The target is a DUF6188 family protein from Kitasatospora. Its binding site spreads across several strands and the neighboring loops and helices, mixing nonpolar patches with arginines and histidines. The binder is a 94-residue miniprotein.

Target sequence: MRTDTTSVEHADRWVPGLRGRPVTGVGTTPHLVLSLAPGWEVGVEGPALLSHGPVHANPGLPLAPASRDLALRLLGASVLSAVAFKSGALRVVFDTGLHLTCPGESSAWRITGPERWCFTSVPGGGLTVLPGPGSGPGSAPGTAGAR

Starting binder: MTLSELREPKSVEINGNRFSLKPRRASDSDDEDLEEAIYAVPENPDEDPLTFLYRKGGKSFVDQEGGEEDKVIEVEPVDSVEELVKKFEELIKQ

Predicted starting complex, target first:
């Protein structure tokens, strides 16, 4: 079940508008790239872990080449939760039980989406987000209040 | 309703907020996959916390993904949606 493209800021994180979106394409070379309908993409150079359930339940596999077969199982999975922490960590949970975990400070990853959404981990820690708050057309009720 | 009867997402209320209980979708689960899992997904798309029940090795656990580190607690087996909601209400308040 897909939702709108809104991404939401919280005190310590952003929630990209990925919830409910299916993975429509998986690339593993030179690094993991997930295409999600419509118009979303998650690129992860790593280091990162892909695991069955949370890493506490099962040891995760490092991204390619060790995780290539597991990453390909993401095709057709839908996102239950995606959280981009302001520390630069990323966590994505899929409805098939696969979890993608990118630690802050060290993992290089990027999420792009419609309306020019772009979330990028910062080397050494941090998160860059574009566009900033209030940039999304559907989230500015003052000009579109009668919609 | 028993948990084994939960095949489709079911809307429930947990501590006054609406959640969709979503069972893990079946896949090729012949290896050491998470054996069974039921995710409580907030119906409000602006909310992000994910709490879920999963089973592994004959034991049941609840995982709370609120912060960067999960909080995981072993729990007694849960057999119904009603029991699951009660368990989530107890743990989410903590």
């Amino acid at each position: 079940m897909r939702t709108d493209t809104t991404s939401v800021e919280h005190a310590d994180r952003w929630v990209p508008g990925l919830r409910g979106r299916p993975v429509t394409g998986v690339g593993t070379t030179p690094h993991l790239v997930l295409s999600l309908a419509p118009g979303w993409e998650v690129g992860v150079e790593g280091p990162a872990l892909l695991s069955h359930g949370p890493v506490h339940a099962n040891p995760g596999l490092p991204l390619a080449p060790a995780s290539r077969d597991l990453a390909l199982r993401l095709l057709g999975a839908s996102v239950l939760s995606a959280v981009a922490f302001k520390s630069g960590a990323l966590r994505v949970v899929f409805d098939t039980g696969l979890h993608l975990t990118c630690p802050g400070e060290s993992s290089a990853w990027r999420i792009t989406g419609p309306e020019r959404w772009c979330f990028t981990s910062v080397p050494g820690g941090g998160l860059t987000v574009l566009p900033g708050p209030g940039s999304g057309p559907g989230s500015a009720p003052g000009t579109a209040g009668a919609r | 309703m028993t948990l084994s009867e939960l095949r489709e997402p079911k809307s429930v209320e947990i501590n006054g907020n609406r959640f969709s209980l979503k069972p893990r979708r079946a896949s090729d689960s012949d290896d050491e996959d998470l054996e069974e899992a039921i995710y409580a997904v907030p119906e409000n798309p602006d909310e992000d916390p994910l709490t879920f029940l999963y089973r592994k090795g004959g034991k049941s656990f609840v995982d709370q993904e609120g912060g960067e580190e999960d909080k995981v607690i072993e729990v007694e087996p849960v057999d119904s949606v009603e029991e699951l909601v009660k368990k989530f209400e107890e743990l989410i308040k903590q």

Every structure and binding outcome here is a computer prediction, not a measurement. Each variant mutates the current lead, initially the starting binder, and is judged against it.

In the binder's loops, Arg24 rests against the target's Thr96 and Gly97, and Leu34 against its Gly53. What is the predicted effect of Arg24Gly + Leu34Ile on binding? Strongly negative. Ile34 adds packing with the target's His52, but Gly24 only grazes its Asp95, and the neighboring Arg25 loses its hydrogen bond to the target's Gly76. Glycine may leave this loop too loose, though the paired mutations share the result.

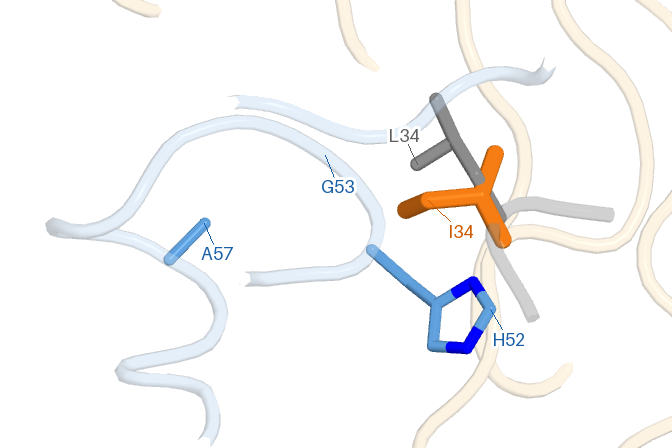
Leu34Ile near the target's His52, Gly53 and Ala57, with the old side chain gray, the new one orange and target residues blue. In every panel, a dashed line is a polar contact in that particular model; the text goes by what most predictions agree on, which may be fewer bonds.

Besides Arg24's packing, the lead has Arg25 salt-bridged to the target's Asp95, Tyr39 on its Leu80 and Val93, and Glu68 against its Phe85, Ser87 and Arg91. Does Arg24Lys + Arg25Asn + Tyr39Asn + Glu68Asp retain, exceed or fall short of the lead's predicted binding? It falls far short. The binder finds no reliable placement, so its contacts cannot be read. Giving up a positive charge and an aromatic ring together plausibly removes too much support.

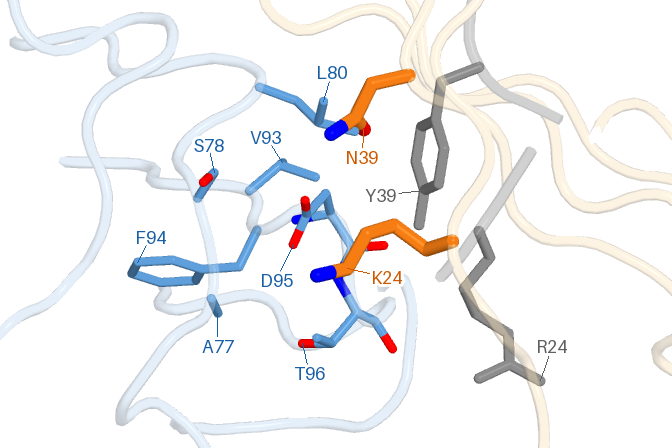
Tyr39Asn and Arg24Lys, laid onto the earlier design's pose, near the target's Leu80, Val93, Asp95 and Thr96.

How does Asp46Ser + Glu68Ile bind compared with the lead? Asp46 sits on the target's Val8 and makes a backbone hydrogen bond to its His10, while Glu68 hydrogen-bonds to its Ser87 and Arg91. The variant is predicted to bind more weakly. Both replacements make only glancing contact, and the binder's Gly67 loses its bond to the target's Arg91. Loosening both loops at once probably explains the drop.

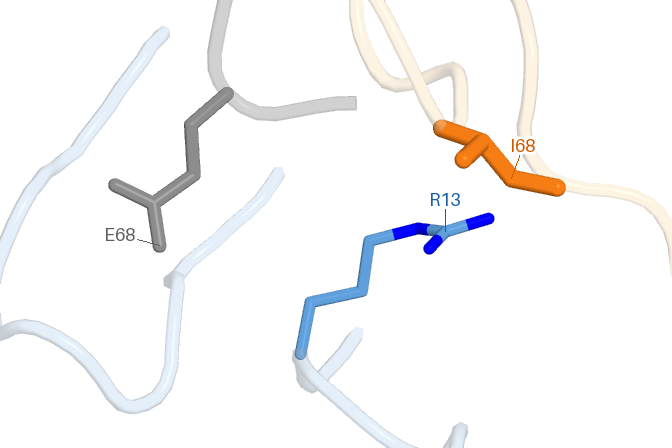
Glu68Ile near the target's Arg13, with the old binder laid onto the new pose.

The binder's Tyr54 lies on a strand against the target's Pro54 and Ala57, while its helical Leu91 has no lasting contact. What does Tyr54Phe + Leu91Ile do to predicted affinity? It leaves it about the same. Phe54 keeps the packing and Ile91 stays out of the interface, suggesting that the tyrosine's hydroxyl is dispensable.

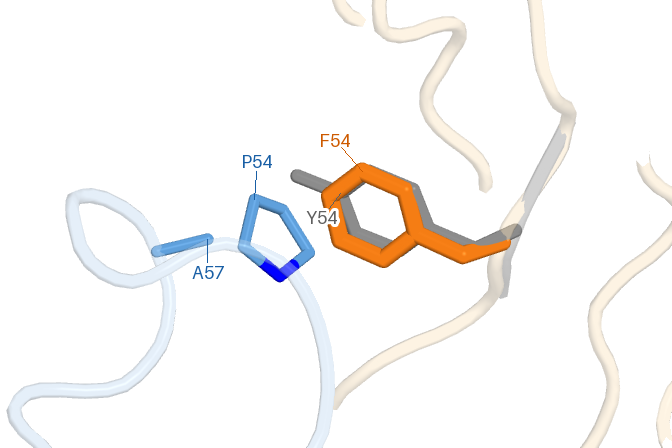
Tyr54Phe beside the target's Pro54 and Ala57.

Two strand residues come next: Gly66, whose backbone bonds to the target's Arg13, and Val72, which leans on its His56. True or false: Gly66Tyr + Val72Gln changes predicted binding very little? True. Tyr66 drops the backbone bond and skims the target's Phe85 and Arg91, and the binder's Asp70 loses its salt bridge to that arginine. Gln72 both packs and hydrogen-bonds with His56, which may balance the losses.

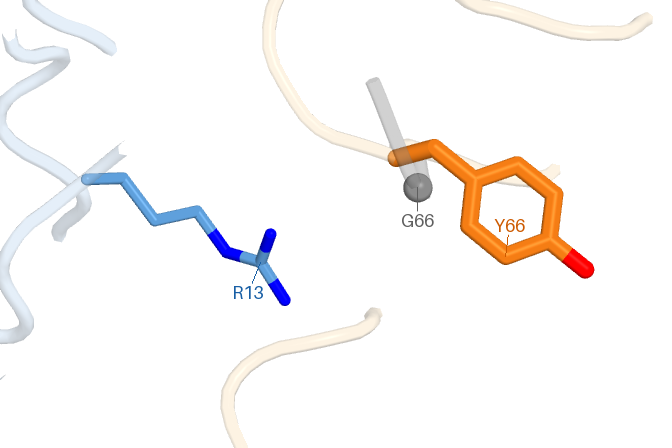
Gly66Tyr near the target's Arg13.

In the lead, Asp48 pairs with the target's Arg13 and touches its Val15, while Phe52 packs against its Pro54 and His99. Leu34 meets the target's Gly53, and Glu68 its Phe85, Ser87 and Arg91. Which way does Leu34His + Asp48Phe + Phe52Tyr + Glu68Asp move predicted binding? Down. Tyr52 preserves the packing, but His34 and Phe48 find no stable partner, and the shorter Asp68 keeps only the bond to Ser87. Lost charge pairing with Arg13 is one plausible cause among several.

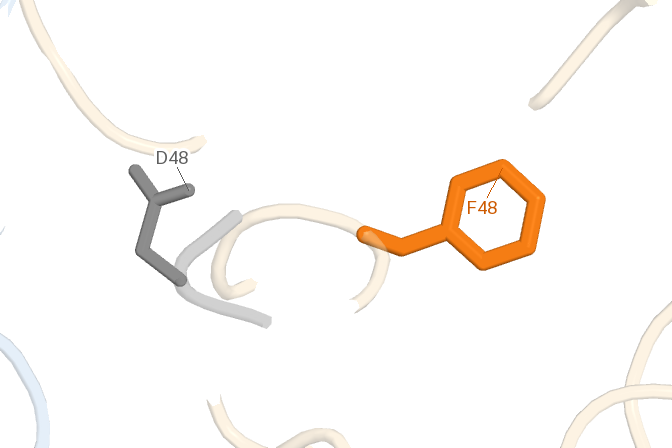
Asp48Phe, with the old binder laid onto the new pose and no target residue near enough to draw.

Does Tyr39Phe + Pro42Val match, beat or trail the lead? Both sites share a strand, with Tyr39 covering the target's Leu80 and Val93 and the backbone of Pro42 bonding to its Arg19. In the prediction, it trails. Val42 keeps the backbone bond, but Phe39 loses touch with Val93. The hydroxyl may help seat this ring, or proline may usefully stiffen the strand.

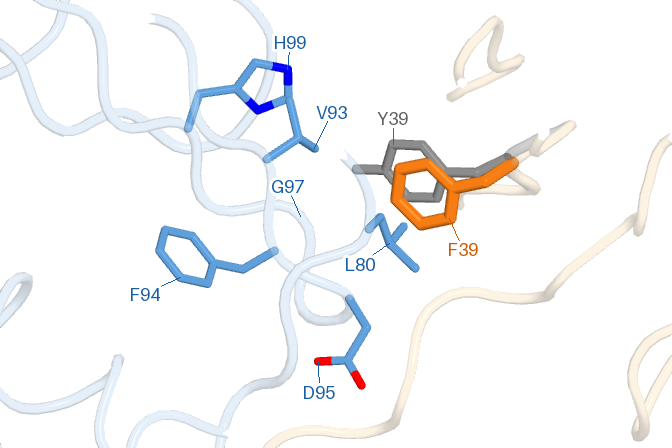
Tyr39Phe among the target's Leu80, Val93 and His99.

The binder's Leu50, on a strand, packs against the target's Ser81 and Val93, and Arg24 against its Thr96 and Gly97. How does Arg24Phe + Leu50Glu compare with the lead? It is predicted to bind far more weakly. Phe24 settles against the target's His52 and Gly97, while Arg25 loses its hydrogen bonds to the backbone of Gly76 and Asp95. Glu50 keeps only Ser81. A disturbed loop and a charge placed beside nonpolar Val93 could each be costly.

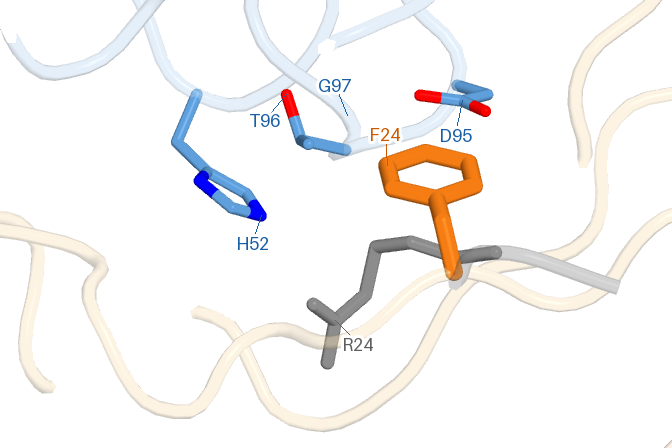
Arg24Phe near the target's His52, Asp95, Thr96 and Gly97.

Lys56 reaches from a binder strand to hydrogen-bond with the target's Asn58 and Ala57 backbone, while Glu68 engages its Phe85, Ser87 and Arg91. What happens to predicted affinity with Lys56Tyr + Glu68Gln? It falls. Tyr56 merely brushes Ala57, Gln68 makes no lasting contact, and Gly67 again lets go of Arg91. The likely problem is that polar contacts disappear with nothing to replace them.

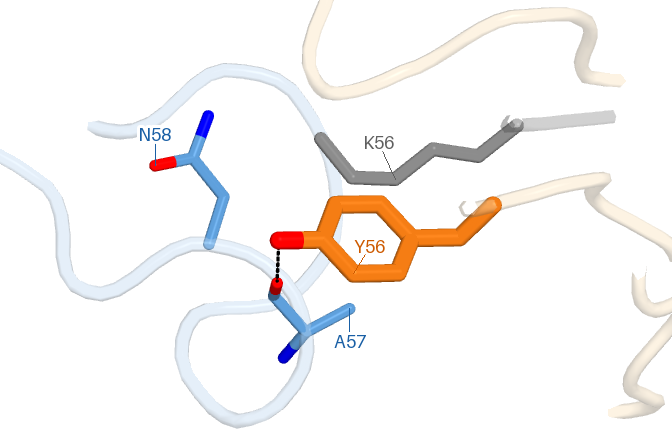
Lys56Tyr beside the target's Ala57 and Asn58.

Is it true that Glu32Pro + Asp46Val + Gly67Ala + Glu68Arg hardly changes binding? Among these loop residues, Glu32 grazes the target's His52 and Asn58, and Asp46 meets its Val8 and His10. Gly67 and Glu68 both bond to its Arg91 through their backbones. The prediction says true. Pro32 and Ala67 make little or no contact, but Val46 packs on the target's Thr6 and Val8, and Arg68 forms a salt bridge with its Asp12. Glu68 thus seems replaceable when new contacts compensate.

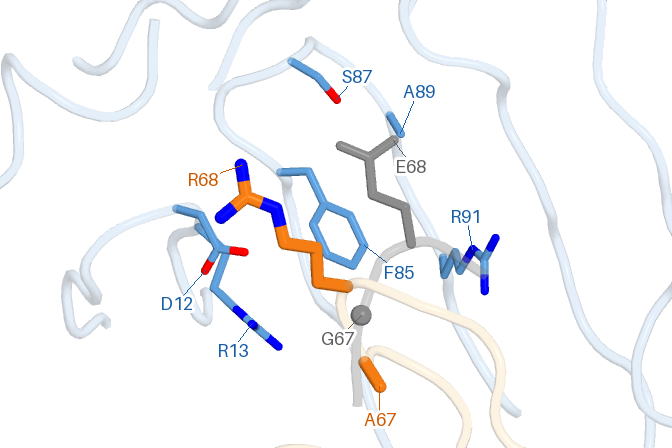
Glu68Arg and Gly67Ala near the target's Asp12, Phe85, Ser87 and Arg91.

Asp48 supplies a salt bridge to the target's Arg13, while its loop neighbor Pro49 has no regular partner. What is the predicted effect of Asp48Ser + Pro49Asp? Positive. Ser48 hydrogen-bonds to Arg13 and Asp49 takes over the salt bridge. Moving the charge along one position gives the arginine an extra polar partner, which probably explains the gain. This variant becomes the current lead.

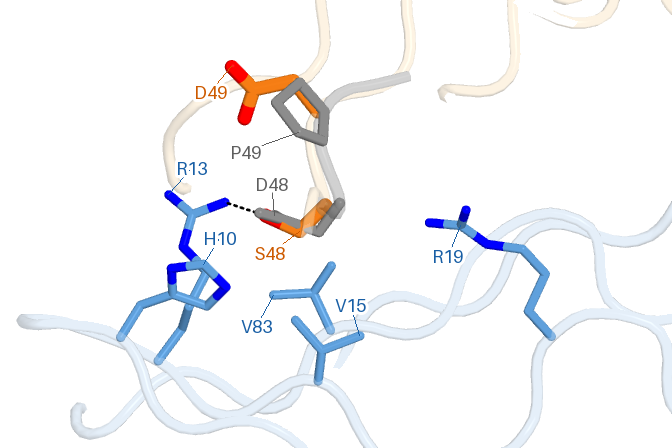
Asp48Ser and Pro49Asp near the target's Arg13, Val15 and Val83.

In this lead, the backbone of loop residue Glu47 bonds to the target's Arg19, and strand residue Asp63 touches its Pro54 and hydrogen-bonds to its His56. Does Glu47Lys + Asp63His retain, exceed or fall short of the lead's predicted binding? It falls short. Lys47 keeps the backbone bond, while His63 keeps the packing but loses the bond to His56. Removing two acids and adding a lysine probably suits this arginine-rich surface poorly.

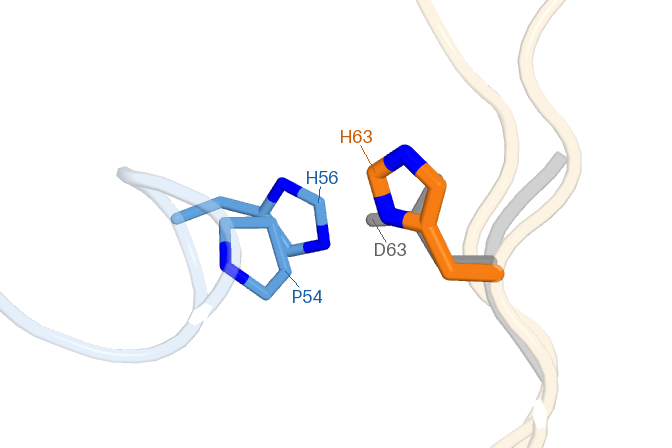
Asp63His beside the target's Pro54 and His56.

How does Pro45Gln + Glu65Val bind relative to the lead? Pro45, in a loop, skims the target's Val15 and Arg19, while Glu65, on a strand, salt-bridges its Arg91 and hydrogen-bonds to its His99. Predicted binding is much the same. Gln45 remains peripheral, and Val65 only brushes the target's Arg91 and Val93. Either Glu65's bonds contribute little, or new packing by Ser48 and Glu68 makes up for them.

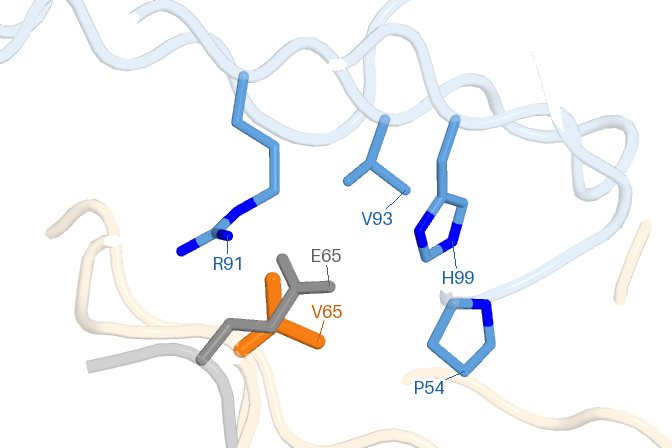
Glu65Val near the target's Arg91, Val93 and His99.

Arg24 and Arg25 together engage the target's Gly76 and its loop from Asp95 to Gly97. Glu47 bonds to the target's Arg19, and Leu50 rests on its Ser81 and Val93. What does Arg24Ala + Arg25Ser + Glu47Thr + Leu50Phe do to predicted affinity? It reduces it sharply. Thr47 and Phe50 preserve their predecessors' contacts, but Ala24 hardly reaches the target and Ser25 keeps only a backbone bond to Asp95. That points to the arginines, though neither has been changed alone.

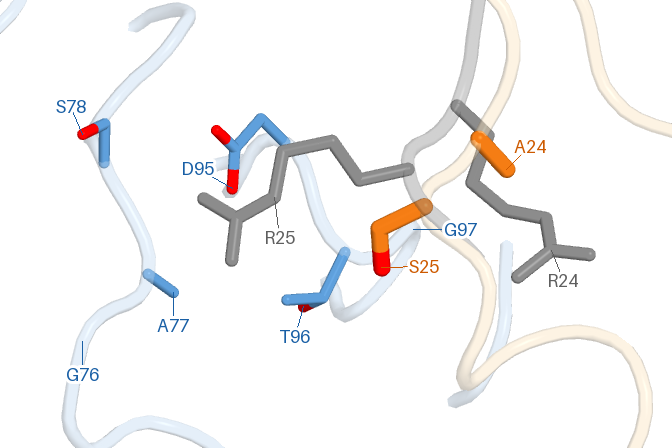
Arg25Ser and Arg24Ala near the target's Gly76, Asp95, Thr96 and Gly97.

The strand residues Glu65 and Asp70 both salt-bridge the target's Arg91, with Glu65 also bonding to its His99 and Asp70 touching its His56. True or false: Glu65Gln + Asp70Glu leaves predicted binding nearly unchanged? False; it improves. Gln65 packs and hydrogen-bonds with Arg91, Glu70 stays on His56, and Glu68 picks up the target's Ala89. Both salt bridges are gone, so the contacts offer no clear explanation. The variant takes over as the current lead.

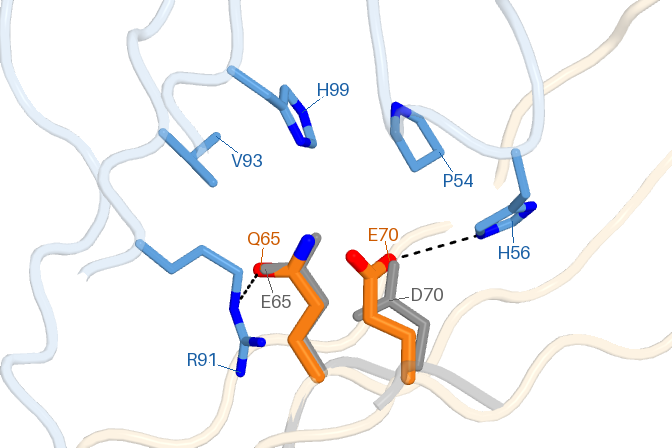
Glu65Gln and Asp70Glu near the target's His56, Arg91 and His99.

Asp33 and Leu34 now only graze the target around His52 and Asn58, while the backbones of Asn44 and Gly66 bond to its Arg19 and Arg13, respectively. What is the predicted effect of Asp33Gly + Leu34Ile + Asn44Asp + Gly66Glu? Positive, and these mutations carry forward too. Asp44 keeps its bond, Ile34 stays marginal, and Gly33 and Glu66 have no steady contact. The new contacts lie elsewhere: Ser48 reaches the target's Ser81 and Val83, and Asp49 adds a salt bridge to its Arg91. The benefit may therefore be indirect. Leu34Ile's presence here also suggests that Arg24Gly drove the first variant's decline.

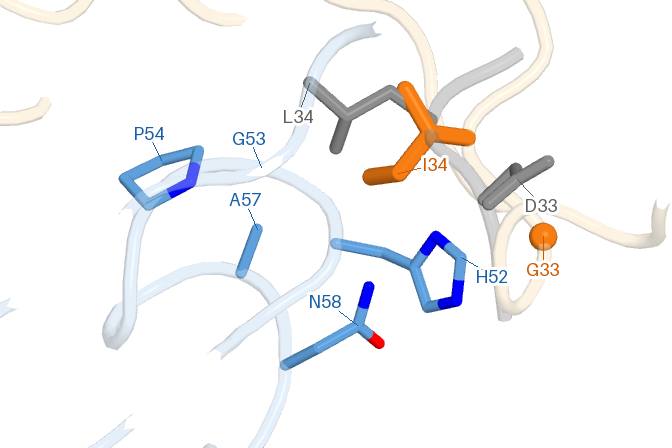
Leu34Ile and Asp33Gly near the target's His52, Ala57 and Asn58.

On the binder's strands, Val41 leans on the target's Arg19 and Val72 on its His56. Does Val41Gln + Val72Leu match, beat or trail the current lead? It roughly matches it in the prediction. Gln41 keeps the packing and adds a hydrogen bond to the target's Leu80 backbone. Leu72 loosens its contact, however, and the binder's Lys22 comes near the like-charged Arg19, perhaps canceling any gain.

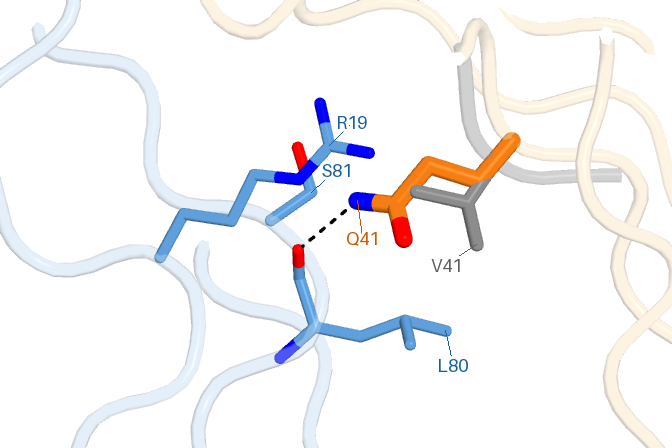
Val41Gln beside the target's Arg19, Leu80 and Ser81.

How does Glu43Asp + Val72Met compare, given that loop residue Glu43 only brushes the target's Arg19 and Val72 packs on its His56? It is predicted to bind about as well as the lead. Asp43 stays at the fringe and Met72 keeps the packing. With glutamine and leucine also tolerated, position 72 appears undemanding.

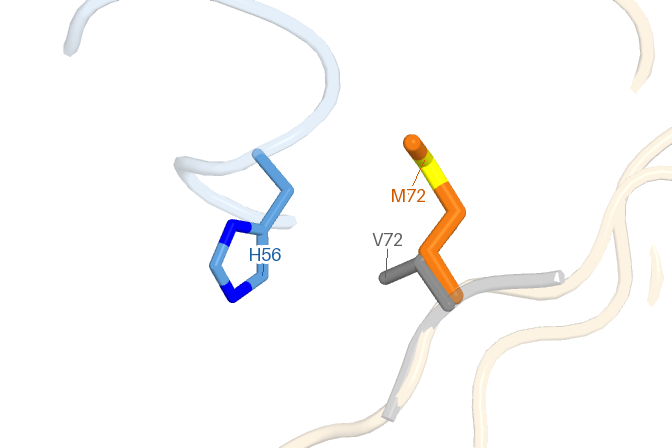
Val72Met beside the target's His56.

The best design overall is Asp33Gly + Leu34Ile + Asn44Asp + Asp48Ser + Pro49Asp + Glu65Gln + Gly66Glu + Asp70Glu. It is predicted to bind far better than the starting binder, with a confidently modelled interface.

Final binder: MTLSELREPKSVEINGNRFSLKPRRASDSDDEGIEEAIYAVPEDPDESDLTFLYRKGGKSFVDQQEGEEEKVIEVEPVDSVEELVKKFEELIKQ

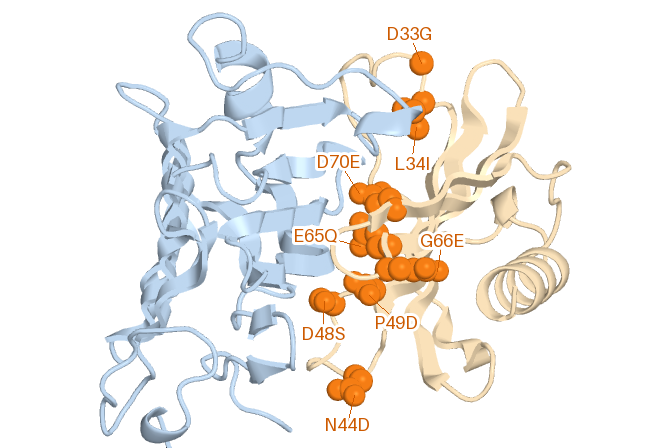
The final complex, with the target pale blue, the binder pale orange and side chains that differ from the start as orange spheres.

So what does this target want? The predictions favor keeping the binder's Arg24 and Arg25 against the target's Asp95 loop, since every variant that replaced Arg24 fared far worse, always alongside other mutations. They favor Tyr39 over the target's Leu80 and Val93, a nonpolar residue at position 50 beside Val93, rings at positions 52 and 54 against its Pro54, and Lys56 bonding to its Ala57 and Asn58.

Around the target's arginines, the predictions favor polar and acidic partners: Ser48 with Asp49 for Arg13 and Arg91, Gln65 for Arg91 (introduced with Glu70), and backbone bonds from positions 42 and 44 to Arg19. The binder's Glu68 is worth keeping unless another contact replaces its own, while position 72 leaves room to experiment. The changes to avoid are stripping the binder's arginine pair, putting a charge at position 50, and trading its acids for residues that find no new partner.